Stepwise edits to a nanobody facing the active-site surface of thioredoxin

The target is thioredoxin, possibly a single domain of it, with the sequence: MLLKTQSMPIEIVKIHSAEEFKQLKSDYSEKILIIDFWAVWCSPCMMFAPVFEKLQKELYKEFIFVKVNVDEVGAIAQEYRITGIPTTLFIKNDKVIHKVVGAVNEDHLRRVLEKLRSFT
The binder is a 122-residue nanobody, and its starting sequence is: QVQLQESGGGSVQAGGSLKLSCAASGRTSGIALMGWFRQAPGQDREFVATITIGGFTVYADSVKGRFTISRDNAKNTGYLQMNSLKPEDTAVYYCAASGPGYDLTGDDYDYWGQGTQVTVSS

Here is the predicted structure of the unmutated complex.
């Protein structure tokens, strides 16, 4: 069997279209995608960004870290009914398995990830 | 400092339509959010719709499919097209601008208009 071996992205995956997002979910369906919904004008998003980046640098071999700008690809945000930013969605097998609303600190996000590991 | 002025309110029969406008003046560069809220007598102010500078929209469930929010960034003006109006839509409608924290539907916007009355008769 020819397996689709996908190396884990080293960098945060920035999504620019609904098609790119669909492909990402297909390529990494069995991984947890951690998706930051944000916008340039969103001050709490700017405060959250360093937390997201730090965790990505530490955990990119285990999780796929993704950013979706709601002003660029609003269709994705509407699909998941995003009503506040930043919002962090956790998706596995094309299902939302967890959602965090707001700019949470590093300890909070680590606790969420630890809980999600026990469900995989 | 931003000043907001609503217009387009009035009275209409149920099933009718109205289009509200919100003209922003003053220091309008960088208005990221324009939203509409409404308050009926004896009730709390409730979220209706918001639109980001990039065109992302959020609606209250009670108005989805009937109301359409839009904005013209060049004119610093927001709009609320209200179709299929119901008596329950009767309220003072307020325009709001600038950024809340993380909740686009929250009522902690920086700037507010004085409101425009919408009355829907059965």
């Amino acid at each position: 069997m020819l397996l689709k071996t996908q190396s884990m992205p080293i960098e945060i995956v920035k999504i620019h279209s609904a098609e790119e997002f669909k492909q990402l979910k297909s390529d990494y369906s069995e991984k947890i995608l951690i998706i930051d919904f944000w916008a340039v004008w969103c001050s709490p998003c700017m405060m959250f960004a360093p937390v997201f980046e730090k965790l990505q640098k530490e955990l990119y071999k285990e999780f796929i870290f993704v950013k979706v700008n709601v002003d660029e690809v609003g269709a994705i945000a509407q699909e998941y009914r995003i009503t506040g930013i930043p919002t962090t969605l956790f998706i596995k097998n094309d299902k939302v398995i967890h959602k965090v609303v707001g700019a949470v600190n590093e300890d909070h996000l680590r606790r969420v990830l630890e809980k999600l590991r026990s469900f995989t | 400092q931003v000043q907001l002025q609503e217009s387009g309110g009035g009275s209409v029969q149920a099933g009718g339509s109205l289009k509200l406008s919100c003209a922003a003046s003053g220091r309008t560069s960088g208005i990221a959010l324009m939203g509409w809220f409404r308050q009926a007598p004896g009730q709390d102010r409730e979220f209706v719709a918001t639109i980001t500078i990039g065109g992302f929209t959020v609606y209250a469930d009670s108005v989805k499919g009937r109301f359409t929010i839009s904005r013209d960034n060049a004119k610093n003006t927001g709009y609320l097209q209200m179709n299929s109006l119901k008596p329950e839509d009767t309220a003072v409608y307020y325009c709001a601008a600038s950024g809340p924290g993380y909740d686009l539907t929250g009522d902690d916007y920086d700037y507010w208009g004085q409101g425009t009355q919408v009355t829907v008769s059965s």

Thioredoxin is a small redox protein, and Trp41 and Cys42 of the target belong to its active-site motif. Every structure and every outcome described here is computed; no binding has been measured. Residues are numbered sequentially along each chain as shown, not by an antibody scheme.

The site on the target combines loops (Trp41, Cys42, Val70, Asp71, Arg81 to Ile85, Gly102), helical residues (Ser43, Pro44, Gly74, Ala77, Gln78) and Val101 in a strand. In the starting model, Ala32 and Leu33 in the binder's CDR1 and Thr52 and Ile53 in its CDR2 all pack against the target's Trp41. Thr52 also hydrogen-bonds to Asp71. Further along CDR2, Phe56 lies on Val70, Gly74, Ala77 and Gln78, Thr57 hydrogen-bonds to Gln78, and Val58 packs on Thr83. In CDR3, Tyr102 and Leu104 form backbone-to-backbone hydrogen bonds with the target's Ile85 and Thr83 respectively. Tyr102 also packs on Val101 and Gly102, while Leu104 and Thr105 pack on Thr83. Each step below applies its edits to the running best, which at first is this starting design.

In step 1, if the binder undergoes Gly54Ala together with Leu104Ile, its complex with the target is predicted to form far less readily. The running best remains the starting design. Gly54, in CDR2, makes only slight contact with the target's Asp71, whereas Leu104, in CDR3, holds Thr83 through both its backbone and its side chain. With both edits in place, the model no longer settles on a confident placement of the binder, so there are no new contacts to read and the loss cannot be divided between the two.

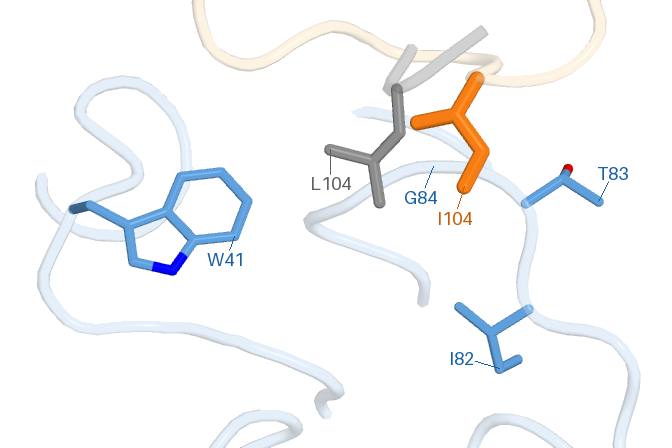
Close-up of Leu104Ile from step 1, with the old side chain in gray, the new one in orange and the target's Trp41, Ile82, Thr83 and Gly84 in blue. The close-ups each come from a single predicted structure, whose polar contacts are dashed; a bond that most other predictions lack is treated as absent in the text.

In step 2, Leu104Phe appears to improve predicted binding to the target, and it is carried forward. The backbone hydrogen bond to the target's Thr83 is kept. The side chain, which as leucine packs on Thr83 alone, now also reaches Trp41, Gly84 and Ile85. The larger, aromatic phenylalanine probably helps by covering more of this largely apolar patch.

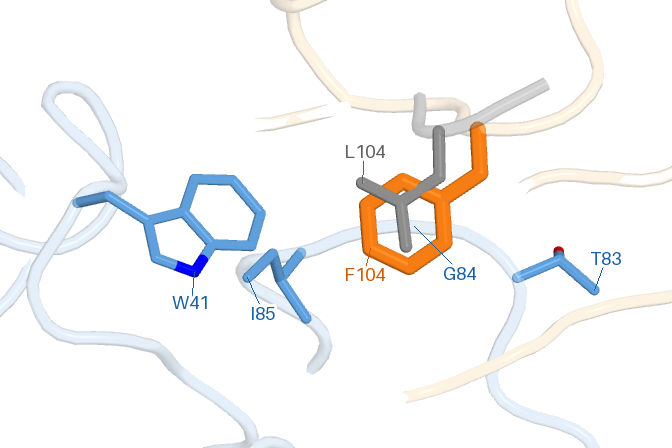
Close-up of Leu104Phe, with the target's Trp41, Thr83, Gly84 and Ile85.

In step 3, introduced into the running best, Tyr102Trp with Phe104Leu produces a large predicted loss in binding to the target. Neither edit is kept. Trp102 retains the backbone hydrogen bond to the target's Ile85 but packs on Val101 instead of Gly102. Leu104 falls back to packing on Thr83 only. Because Phe104Leu undoes the previous step, some loss is expected from it; how much Trp102 adds cannot be separated.

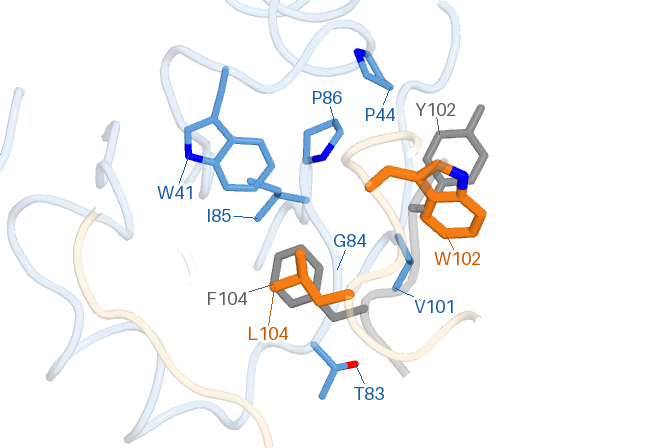
Close-up of Tyr102Trp and Phe104Leu, with the target's Trp41, Pro44, Thr83, Gly84, Ile85, Pro86 and Val101.

In step 4, according to the prediction, Phe104Trp makes the binder worse at holding the target, so Phe104 stays. Tryptophan is also large and aromatic, and in the model it keeps the same partners on the target: Trp41, Thr83, Gly84 and Ile85, along with the backbone hydrogen bond to Thr83. The listed contacts therefore do not explain the loss.

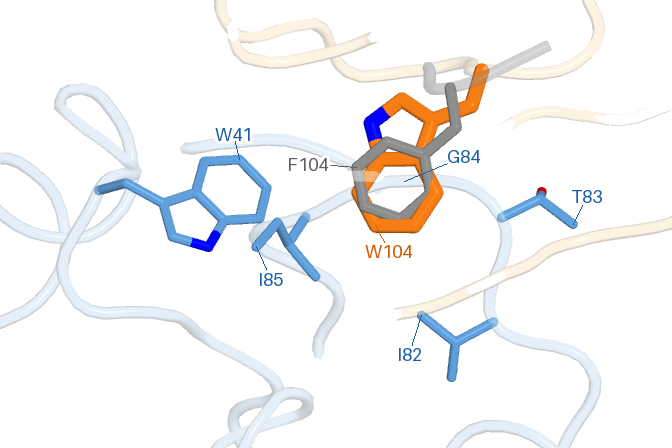
Close-up of Phe104Trp, with the target's Trp41, Ile82, Thr83, Gly84 and Ile85.

In step 5, following Gly54Asp and Val58Ile, predicted binding to the target is greatly reduced, and the running best is unchanged. Gly54 sits lightly beside the target's Asp71, and Val58 packs on Thr83; the altered binder has no reliable modelled placement. An aspartate at 54 would bring like charge towards Asp71, which may contribute. Charge is unlikely to be the whole story, since the neutral alanine of step 1 also accompanied a large loss, and Val58Ile may share the blame.

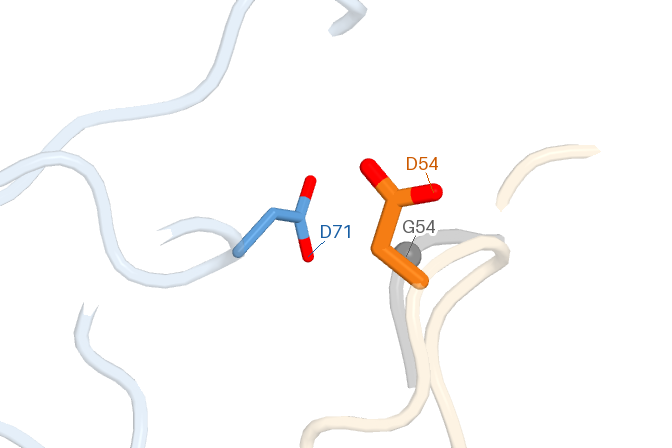
Close-up of Gly54Asp from step 5, with the target's Asp71.

In step 6, the effect of Gly101Tyr with Tyr102Thr on predicted binding is favorable, and both edits join the running best. Gly101 only grazes the target's Pro44 and Ile85. As tyrosine, it packs on Trp41, Cys42 and Pro44 and forms a backbone-to-backbone hydrogen bond with Ile85. Thr102 gives up the hydrogen bond that Tyr102 made to Ile85 and keeps only light contacts around Thr83 to Ile85, Val101 and Gly102. The aromatic contact thus moves one position along CDR3, and the added surface at Trp41 and Pro44 is a likely source of the gain, though the two edits are not tested apart.

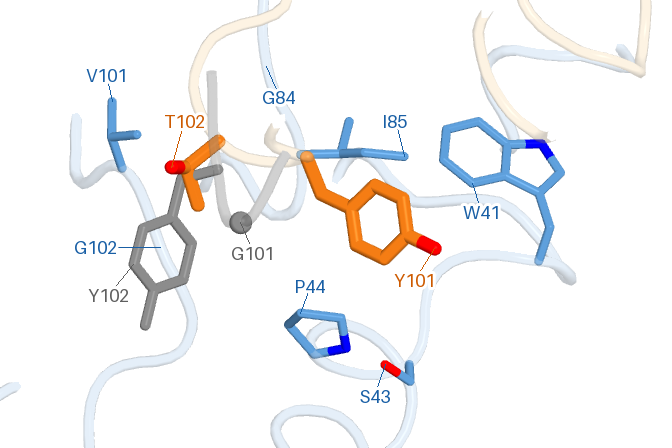
Close-up of Gly101Tyr and Tyr102Thr, with the target's Trp41, Ser43, Pro44, Gly84, Ile85, Val101 and Gly102.

In step 7, if the binder undergoes Gly55Ser and Tyr101Glu, its complex with the target is expected to form far less readily. Both edits are dropped. Gly55 has only a faint contact with the target's Asp71, while Tyr101 covers Trp41, Cys42 and Pro44. The model gives no dependable pose for the pair. Replacing an aromatic ring with a charged glutamate on this mostly apolar surface is a plausible cause, but serine at 55 cannot be excluded here.

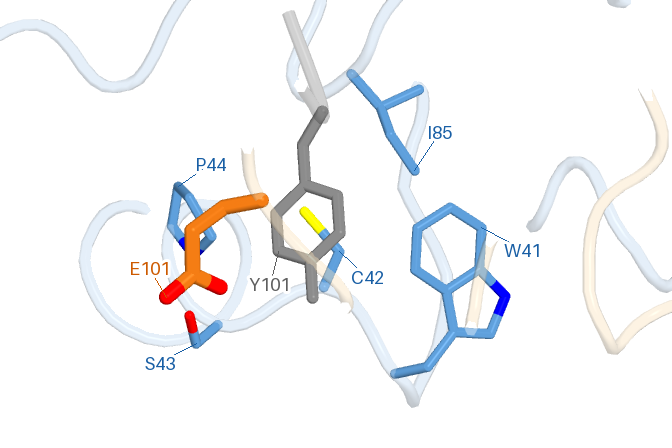
Close-up of Tyr101Glu, laid onto the earlier design's pose, with the target's Trp41, Cys42, Ser43, Pro44 and Ile85.

In step 8, Val58Ser with Phe104Tyr appears to impair predicted binding to the target severely, and the running best stands. Val58 packs on the target's Thr83, and Phe104 spans Trp41, Thr83, Gly84 and Ile85. Confidence in the pose is lost once both change. Each edit adds a polar hydroxyl where an apolar side chain had been packing, which may be unfavorable, but the pair does not show which matters more.

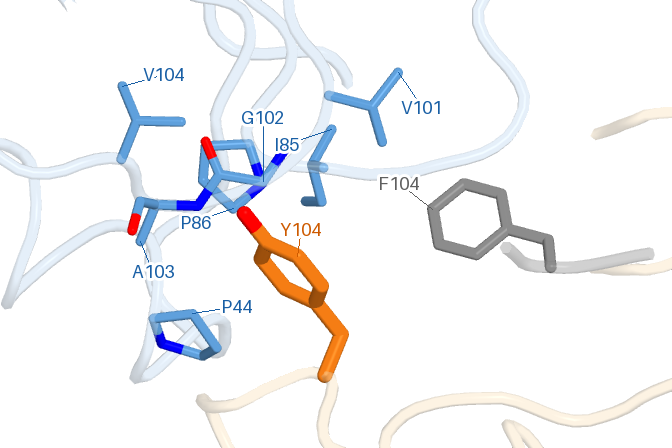
Close-up of Phe104Tyr from step 8, laid onto the earlier design's pose, with the target's Pro44, Ile85, Pro86, Val101, Gly102, Ala103 and Val104.

In step 9, introduced into the running best, Phe56Leu with Phe104Tyr produces another large predicted loss in binding to the target, and neither is adopted. Phe56 is the CDR2 residue lying across the target's Val70, Gly74, Ala77 and Gln78. Leucine there is smaller and lacks the aromatic ring, so it may cover this patch less well. Tyr104 is again present, however, and without a trustworthy pose the two effects remain entangled.

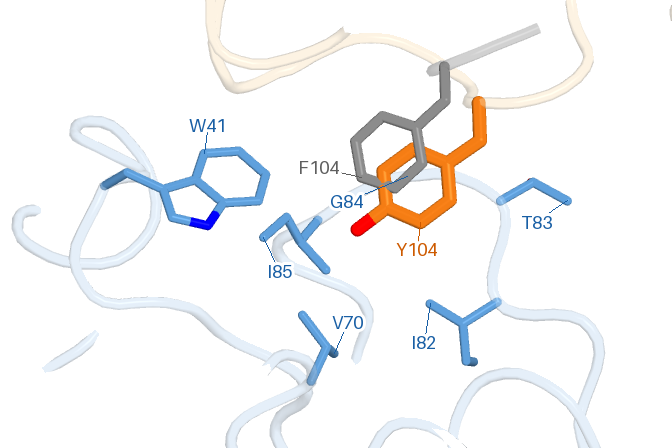
Close-up of Phe104Tyr from step 9, with the target's Trp41, Val70, Ile82, Thr83, Gly84 and Ile85.

In step 10, according to the prediction, Gly54Arg with Thr102Leu makes the binder much worse at holding the target, and the running best is retained. Gly54 lightly touches the target's Trp41 and Asp71, and Thr102 lightly touches Thr83 to Ile85, Val101 and Gly102. The edited complex cannot be placed with confidence. Arginine carries the charge opposite to that of Asp71, yet no benefit appears; its bulk may be the problem, though Thr102Leu could equally contribute.

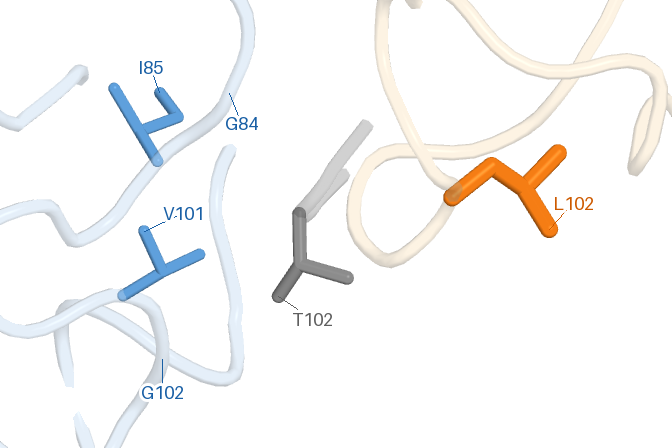
Close-up of Thr102Leu, laid onto the earlier design's pose, with the target's Gly84, Ile85, Val101 and Gly102.

In step 11, following Ala32Pro and Ser98Asp, predicted binding to the target is enhanced, and both edits are carried forward. Pro32 in CDR1 packs on the target's Trp41 just as Ala32 does. Position 98, at the start of CDR3, has no steady contact with the target before or after. The contacts therefore do not explain the gain or show which edit supplies it.

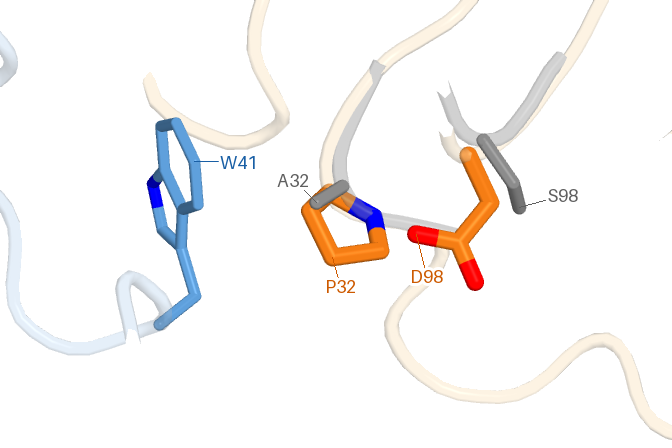
Close-up of Ala32Pro and Ser98Asp, with the target's Trp41.

In step 12, the effect of Asp103Leu on predicted binding is detrimental, and Asp103 is kept. This CDR3 residue only brushes the target's Thr83 and Gly84, and leucine does the same. The apolar side chain gains no new partner, but the contacts give no direct reason for the loss.

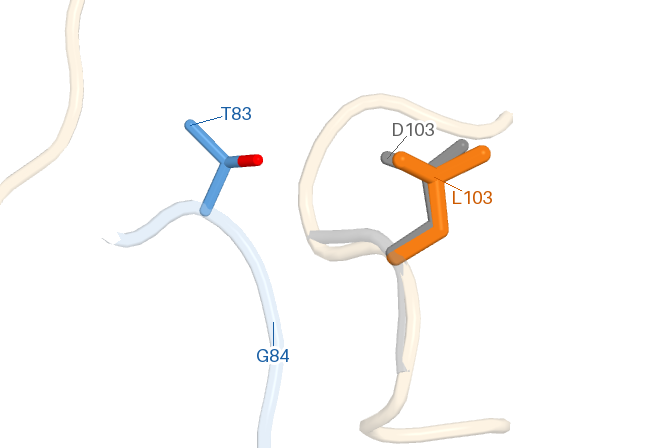
Close-up of Asp103Leu, with the target's Thr83 and Gly84.

In step 13, if the binder undergoes Tyr101Phe and Phe104Leu, its complex with the target is predicted to form less readily, so the running best does not change. Phe101 keeps every listed contact of Tyr101: Trp41, Cys42, Pro44 and the backbone hydrogen bond to Ile85 of the target. Leu104 again packs on Thr83 alone. The smaller residue at 104 is the likelier cause, in keeping with step 2, but a cost from losing the tyrosine hydroxyl is not ruled out.

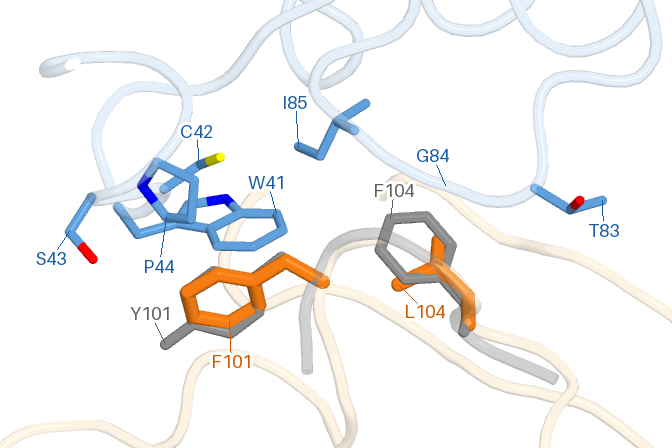
Close-up of Tyr101Phe and Phe104Leu, with the target's Trp41, Cys42, Ser43, Pro44, Thr83, Gly84 and Ile85.

In step 14, Gly55Tyr appears to have almost no effect on predicted binding to the target, and the running best keeps Gly55. Despite its size, Tyr55 has no more than the slight contact with the target's Asp71 that glycine already has. A side chain that finds no new partner would be expected to change little.

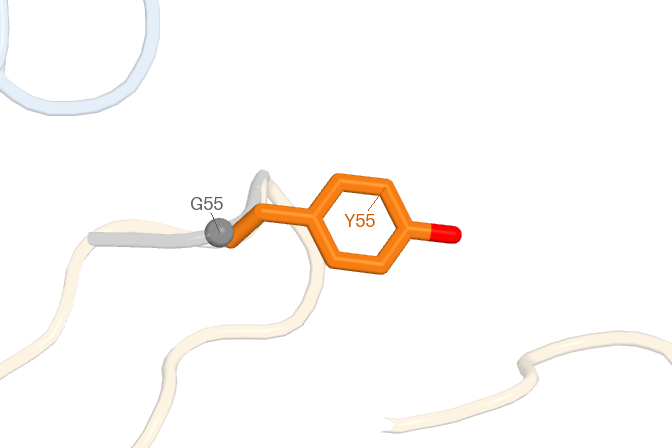
Close-up of Gly55Tyr, with no target residue close enough to be drawn.

In step 15, introduced into the running best, Asp103Ser with Phe104Ile produces a predicted loss in binding to the target, and both are set aside. Ser103 brushes Thr83 and Gly84 as Asp103 does. Ile104 keeps the backbone hydrogen bond to Thr83 but loses the packing on the target's Trp41, Gly84 and Ile85. That smaller coverage probably accounts for at least part of the loss, with Asp103Ser a possible contributor.

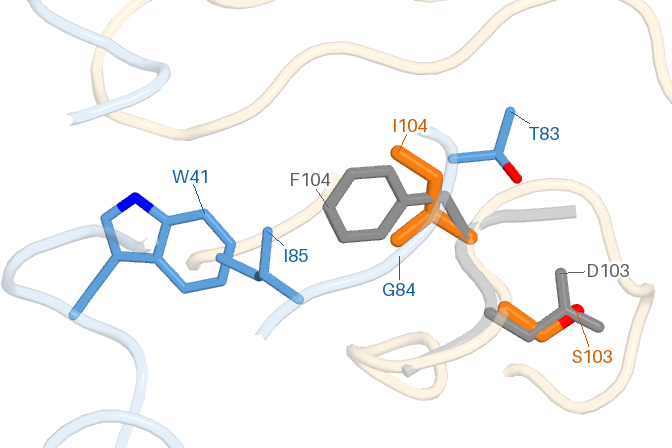
Close-up of Asp103Ser and Phe104Ile, with the target's Trp41, Thr83, Gly84 and Ile85.

In step 16, according to the prediction, Val58Asp makes the binder much worse at holding the target, and Val58 remains. In the running best, Val58 lightly touches the target's Ile82 and Thr83. With aspartate there, the model finds no confident pose. As the only edit, it carries the whole effect; a likely reason is that a charged group is poorly suited to a place beside apolar Ile82.

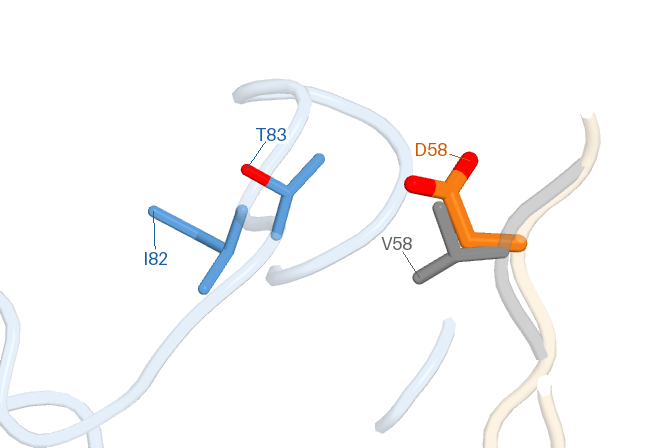
Close-up of Val58Asp, laid onto the earlier design's pose, with the target's Ile82 and Thr83.

The overall best is the design from step 11, which combines Ala32Pro, Ser98Asp, Gly101Tyr, Tyr102Thr and Leu104Phe and is predicted to bind far better than the starting design: QVQLQESGGGSVQAGGSLKLSCAASGRTSGIPLMGWFRQAPGQDREFVATITIGGFTVYADSVKGRFTISRDNAKNTGYLQMNSLKPEDTAVYYCAADGPYTDFTGDDYDYWGQGTQVTVSS

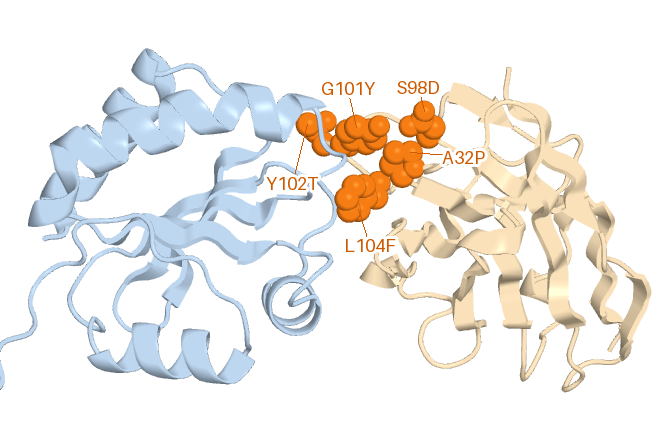
The whole final complex, with the target in pale blue, the binder in pale orange and the side chains that differ from the start as orange spheres.

Taken together, the predictions favor a binder that covers the target's Trp41 from several directions and lines CDR3 along Thr83 to Ile85. Position 104 calls for phenylalanine: leucine and tryptophan are each worse in direct comparison, and isoleucine and tyrosine appear only in losing pairs. Position 101 favors an aromatic residue that can lie on Trp41, Cys42 and Pro44. Tyrosine serves there, phenylalanine keeps its contacts but is untested alone, and glutamate is best avoided, although its loss was shared with Gly55Ser. Threonine at 102 works beside Tyr101, but its own contribution is not isolated.

In CDR2, position 58 should stay apolar and valine-sized. Aspartate alone is strongly unfavorable, and serine and isoleucine both accompany large losses. Phe56 is best kept for the patch formed by Val70, Gly74, Ala77 and Gln78, though its one replacement was tested only in a pair. Gly54 is also best left alone, since alanine, aspartate and arginine all coincide with large losses, always alongside a second edit. Position 55 tolerates tyrosine but gains nothing from it. Asp103 is preferred over leucine even though the contacts do not say why. Pro32 and Ser98Asp are favored only as a pair.

Leu33, Thr52, Ile53, Thr57 and Thr105 keep their contacts throughout and were never varied, so their importance is inferred from the model alone. One feature of the final model may merit attention: the binder's framework Lys64 lies near the target's Arg81, a pairing of like charges that no step examines.